The target was a rhodanese domain-containing protein from Desulfobulbales. The site combined its N-terminal helix, a nearby loop and its C-terminal end, and the binder was a nanobody. All structures were modeled and all effects on binding estimated from them, with no experimental test.

Target sequence: MKTSITVAQLADLQASGKTMTILDVRRKEDFDKAPQTFAGAPWKNPAEVDQWAQSLPAQQEVIIYCVRGGSVSQSVQHRLAEQGCSVRYVEGGLEALNKTV

Starting nanobody: QVQLQESGGGLVMTGGSLRLSCAVSGRTSSAKVMAWFRQAPGKEREFVSGMVLKVGLRYSADSVKDRFTISRDKTKNTVYLQMNSLKPEDTAVYYCAADTRGKRGASTEPSAYDYWGQGTQVTVSS

Folding the sequences together gives this model.
């Protein structure tokens, strides 16, 4: 099962009509420096993933992003997948998302 | 620069549907993000739905994401807002907006948008 998604693939997934939840999982220090999220996504502290994972929609794919799609995104994706969530992280993170603008 | 003109507003009953149109003219290639906002009397202008034009990535406010869909017809330089399952709370003036500077990503804040239409009234009766 693929653990990541490109920005282009995300746009295609939206065009298919599929419902999804997009979350900002940047570390607190990165979020505090630039608190505006992409597309109004809720910020979820990656250090607290076990706490907030319980509130996620059971029937929807969860899409997460951090700054660059590196270790934070990979760790949170792995943790959510262990709990049975359907989840992928954005390749290139917020940087890739903003480059599409 | 870019000129925006909304149309398609009107009176509709609760549960009904409307499709708003935003005709984009002028230097249309400069628009990077297009969005719909709305403003009810006595309230602040609030974000409804947006699209990053380069890749077609869409985003919507939680209150409308299951009912409203933004789309675009590139050949007509027109952006649409399909509004289904309308509620009285959706009554507002709807504005089309464009971000031609691209400095704020896919923003939900009005201040990120440099061009605005004049608005079209949507009234949802019970």
């Amino acid at each position: 099962m693929k653990t990541s998604i490109t920005v282009a693939q995300l746009a295609d997934l939206q065009a298919s009509g599929k419902t999804m939840t997009i979350l900002d999982v940047r570390r607190k220090e990165d979020f505090d420096k630039a608190p505006q999220t992409f597309a109004g996504a809720p910020w979820k502290n990656p250090a607290e993933v076990d706490q907030w994972a319980q509130s996620l929609p059971a029937q929807q794919e969860v899409i997460i992003y951090c700054v660059r799609g590196g270790s934070v995104s990979q760790s949170v994706q792995h943790r959510l997948a262990e709990q049975g969530c359907s989840v992928r992280y954005v390749e290139g993170g917020l940087e890739a998302l903003n480059k599409t603008v | 620069q870019v000129q925006l003109q909304e149309s398609g507003g009107g009176l509709v009953m609760t549960g009904g549907s409307l499709r708003l149109s935003c005709a984009v003219s002028g230097r249309t290639s400069s628009a990077k993000v297009m969005a719909w906002f709305r403003q009810a009397p006595g309230k602040e202008r609030e974000f409804v739905s947006g699209m990053v034009l380069k890749v077609g990535l869409r985003y919507s406010a939680d209150s409308v994401k299951d009912r409203f869909t933004i789309s675009r017809d590139k050949t007509k330089n027109t952006v649409y807002l399909q509004m289904n399952s309308l509620k009285p709370e959706d009554t507002a003036v709807y504005y089309c907006a464009a971000d031609t500077r691209g400095k704020r990503g896919a923003s939900t804040e009005p201040s990120a948008y440099d061009y605005w239409g004049q608005g079209t009234q949507v009234t949802v009766s019970s």

Numbering is sequential along each chain and follows no antibody scheme. Residues belong to the binder unless marked as the target's, and the incumbent means the best design up to that point.

The first variant carried Y59→I in CDR2, where the tyrosine lay against target A39. After this substitution, the binder was predicted to hold on far more loosely than the starting design. Isoleucine still reached target A39, so the contacts did not explain the loss.

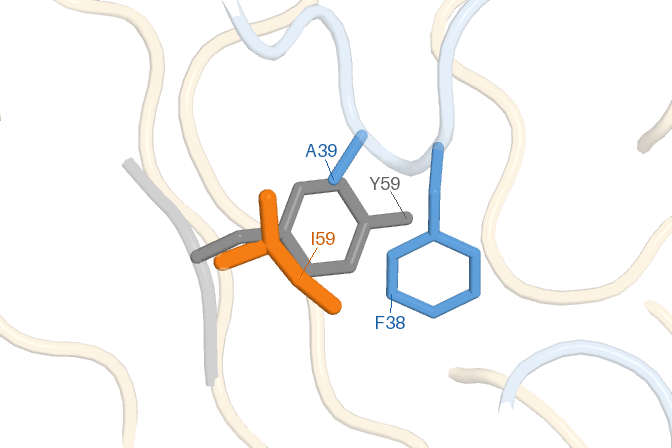
Y59→I beside target F38 and A39, with the old side chain gray, the new one orange and target residues blue. These views use one predicted model apiece and draw its polar contacts as dashes; the text goes by what most predictions agree on, which may be fewer bonds.

The next variant combined K54→Y and V55→A, at CDR2 positions touching target T100, with S107→Q, at a CDR3 serine hydrogen-bonded to target Q36. Bearing these, the binder was predicted to bind far less strongly. Y54 spread across target K99, T100 and V101, but A55 and Q107 only grazed the surface, and V52 lost target T100 and V101. Those losses may have outweighed the tyrosine's reach.

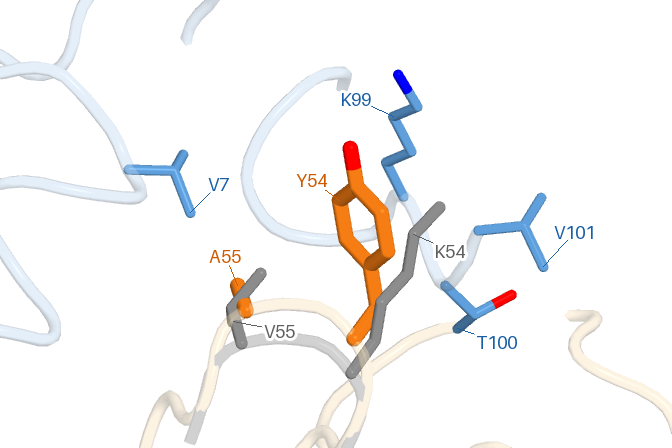
K54→Y and V55→A with target V7, K99, T100 and V101.

K32→R, G56→V and S107→A came together. K32 in CDR1 had rested on target V101, G56 had skimmed target A11 and Q14, and S107 had bonded to target Q36. Edited this way, the binder was expected to bind far more weakly. No reliable arrangement of the complex emerged, leaving the cause open.

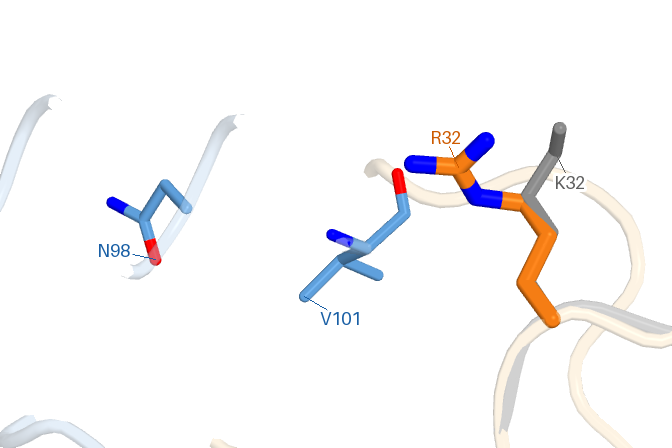
K32→R, overlaid on the earlier design's pose, near target N98 and V101.

G105→F replaced a CDR3 glycine that only brushed target N98 and V101. This mutant looked like an improvement in predicted binding and became the incumbent. The ring settled against target Q36, T37, F38 and L94, and the residue's backbone hydrogen-bonded to target N98. Elsewhere, V55 reached target V7, R104 met target N98, and framework K65 bonded to the backbone of target M20. The ring probably filled a partly nonpolar space between the target's loop and C-terminal helix.

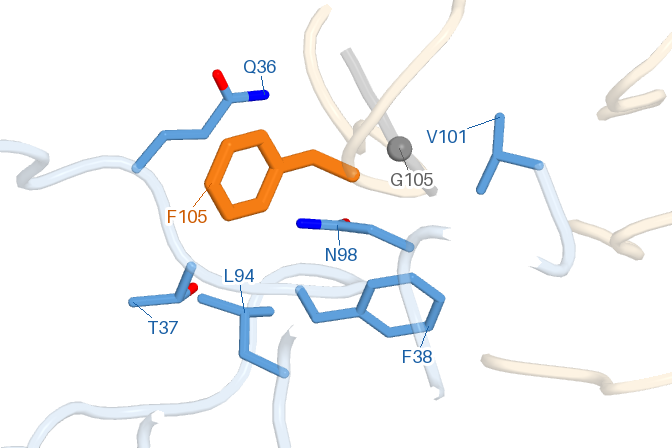
G105→F among target Q36, T37, F38, L94, N98 and V101.

On that background, V52→E changed a CDR2 valine seated on target T100 and V101. Against the incumbent, it likely lost on binding, by a large computed margin. Glutamate kept both neighbors, but the recently gained contacts of V55, K65 and R104 disappeared. Partly burying a carboxylate without a charged partner was probably costly.

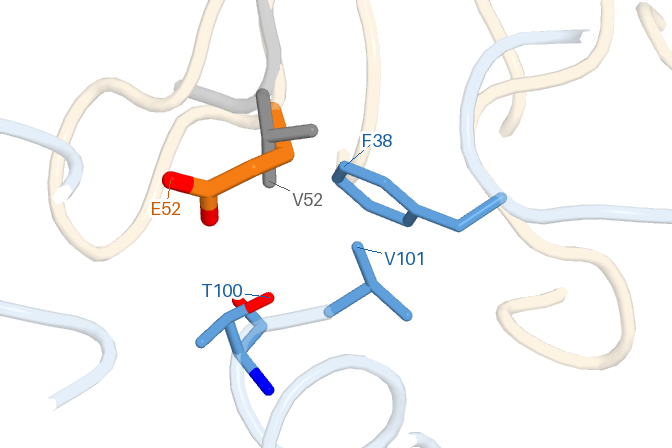
V52→E beside target F38, T100 and V101.

R104→Y exchanged the CDR3 arginine that leaned on target N98. Afterward, the binder's predicted hold was looser than the incumbent's. Tyrosine found no lasting contact, suggesting that a rigid ring followed this surface less well than a long, flexible side chain.

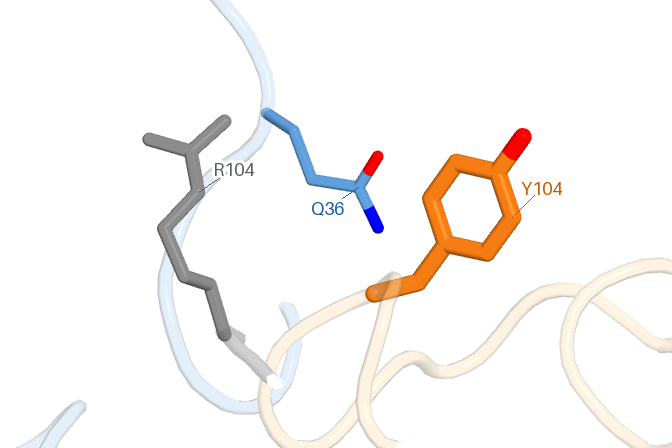
R104→Y near target Q36, with the old binder overlaid on the new pose.

Another variant joined K32→V and V33→Y, at CDR1 positions then grazing target V101, to A106→M in CDR3. The alanine had fitted against target F38 and A39, with a backbone-to-backbone hydrogen bond to the latter. With these substitutions, modeled binding was far weaker. Both CDR1 residues now pressed on target V101, but V52 lost it, and M106 kept the backbone bond without the packing. Methionine may have been too long, though its effect was not isolated.

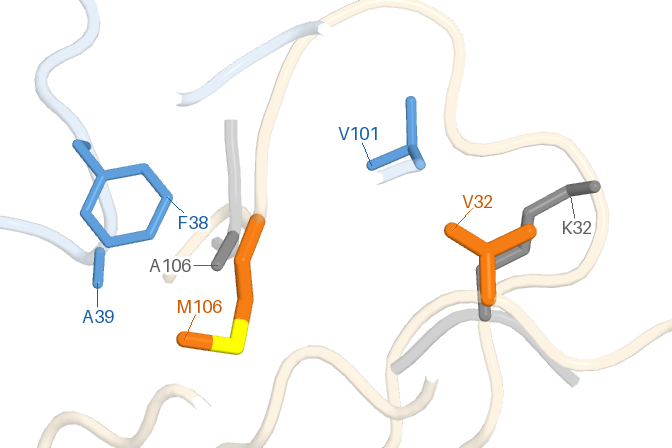
A106→M and K32→V with target F38, A39 and V101.

K32→Q, K54→I and L57→A were tried together. K32 had been just within reach of target V101, K54 had touched target T100, and L57 in CDR2 had nestled among target L10, A11 and F38. So edited, the binder was expected to bind far less strongly. It could not be placed with confidence, and removing leucine from a hydrophobic patch was only one plausible cause.

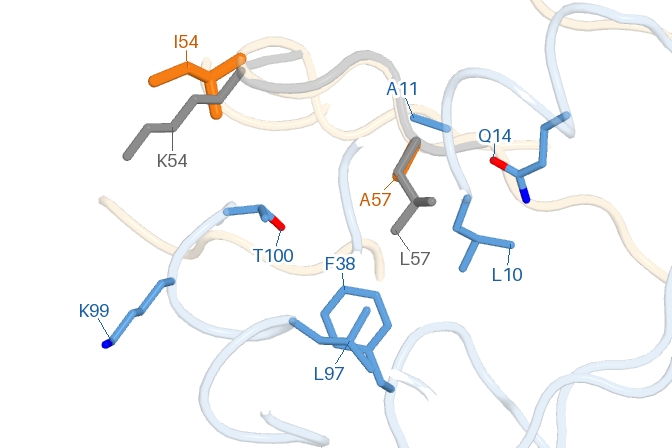
L57→A and K54→I, overlaid on the earlier design's pose, near target L10, A11, F38 and T100.

V52→T, K103→Q and A106→M altered the valine on target T100 and V101, a CDR3 lysine skimming target N98 and V101, and the alanine on target F38 and A39. The mutant looked like a large step backward in predicted binding. T52 lost target V101, Q103 had no stable partner, M106 lost target F38, and F105 lost its bond to target N98. Both variants containing M106 had fared badly, casting suspicion on bulk there without proving it.

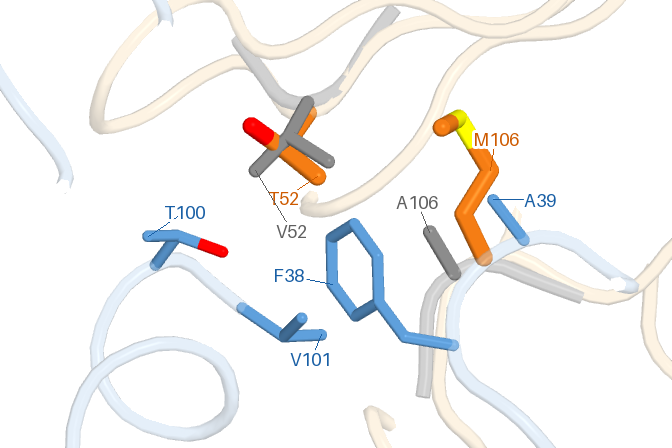
A106→M and V52→T with target F38, A39, T100 and V101.

L57→F enlarged the leucine lying on target L10, A11 and F38. Against the incumbent, it was predicted to lose on binding. Phenylalanine reached target Q14 and I22 but gave up target A11, while V55 left target V7 and K65 lost its bond to target M20. The ring may have nudged the binder out of position.

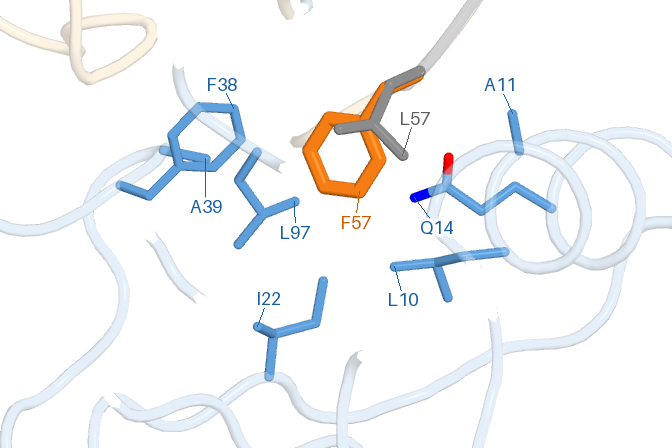
L57→F among target L10, A11, Q14, I22 and F38.

R58→P changed a CDR2 residue whose backbone hydrogen-bonded to target Q14. After the substitution, the modeled binder held on more loosely than the incumbent. Proline preserved the bond and added packing against target Q14, but V55 slipped off target V7. Its constrained backbone possibly disturbed CDR2.

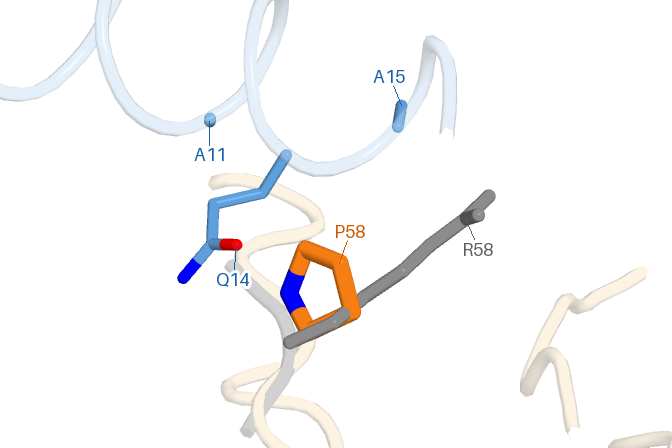
R58→P beside target A11, Q14 and A15.

V52→I, R104→H and T108→I replaced the valine on target T100 and V101, the arginine on target N98, and a CDR3 threonine brushing target A39 and G40. Bearing these, the binder was computed to bind less strongly. I52 added target F38, I108 met target G40, and the H104 backbone bonded to target N98, while F105 lost its own bond there. Losing arginine may have mattered, as with R104→Y, but the effects could not be separated.

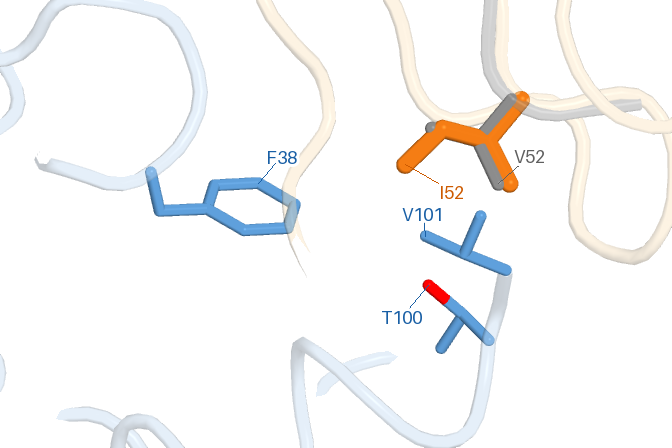
V52→I beside target F38, T100 and V101.

V33→I, V52→I and F105→P formed the next variant. V33 had grazed target V101, V52 had sat on target T100 and V101, and F105 had covered target Q36, T37, F38 and L94. With these changes, the binder was expected to bind more strongly, and it became the incumbent. I33 engaged target V101, I52 added target F38, and P105 kept the loop contacts while giving up target L94 and the bond to target N98. R104 now hydrogen-bonded to the backbones of target N98 and V101. Proline may have shaped CDR3 to position that arginine while the isoleucines improved packing, but no substitution could be credited alone.

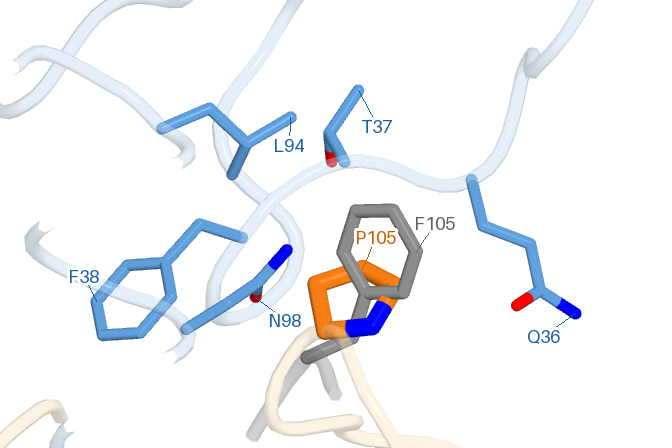
F105→P among target Q36, T37, F38, L94 and N98.

Y59→R revisited the tyrosine resting on target A39. In the prediction, this mutant looked like a major step backward. No dependable pose was found. Since isoleucine had also fared badly, the flat aromatic side chain may have supported the interface in a way neither replacement could.

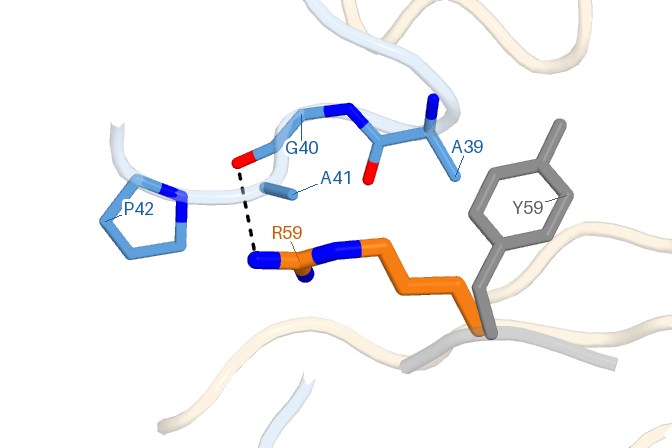
Y59→R near target A39, G40, A41 and P42.

A106→G removed the methyl group of the alanine that touched target F38 and bonded to the backbone of target A39. Against the incumbent, it lost heavily on predicted binding. The backbone bond survived, but the packing vanished, I52 lost target V101, and K54 parted from target K99 and T100. The methyl probably provided a close fit, and glycine may also have loosened the loop.

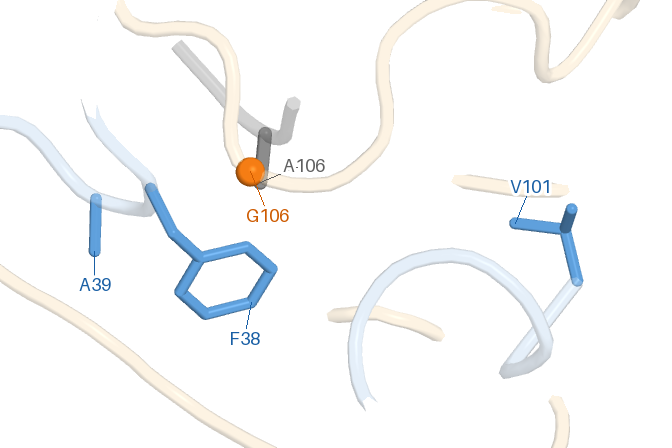
A106→G beside target F38, A39 and V101.

P105→R replaced the proline lying along target Q36, T37 and F38. After this change, the predicted hold was far looser than the incumbent's. Arginine bonded to the backbone of target Q36 and reached target L94, but it came close to the positive charge of target R26, and R104 lost its bonds to target N98 and V101. Repulsion and a less constrained loop were both plausible causes.

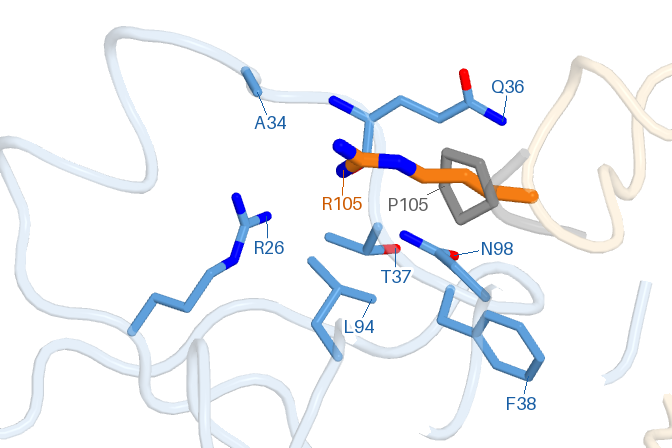
P105→R among target R26, Q36, T37, F38 and L94.

The best design overall carried V33→I, V52→I and G105→P, the last reached by way of phenylalanine. It was predicted to bind far better than the start, with a confidently modeled interface.

Final nanobody: QVQLQESGGGLVMTGGSLRLSCAVSGRTSSAKIMAWFRQAPGKEREFVSGMILKVGLRYSADSVKDRFTISRDKTKNTVYLQMNSLKPEDTAVYYCAADTRGKRPASTEPSAYDYWGQGTQVTVSS

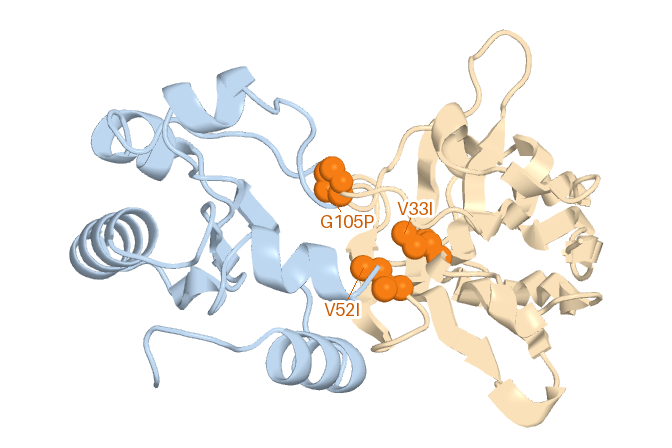
The whole final complex, with the target pale blue, the binder pale orange and side chains that differ from the start as orange spheres.

For this target, the predictions favored closely fitted nonpolar side chains around target F38 and V101: isoleucines at 33 and 52, leucine at 57 against the N-terminal helix, and alanine at 106. Position 105 did well with a nonpolar ring along target Q36 to F38, either phenylalanine or, alongside the isoleucines, proline. They also favored keeping tyrosine at 59 on target A39 and arginine at 104 at the target's C-terminus. Hydrogen bonds from K54, R58, K65 and A106 completed the modeled interface. The predictions argued against negative charge at 52, positive charge at 105 near target R26, phenylalanine at 57, proline at 58, glycine at 106 and, less certainly, a long side chain at that same position.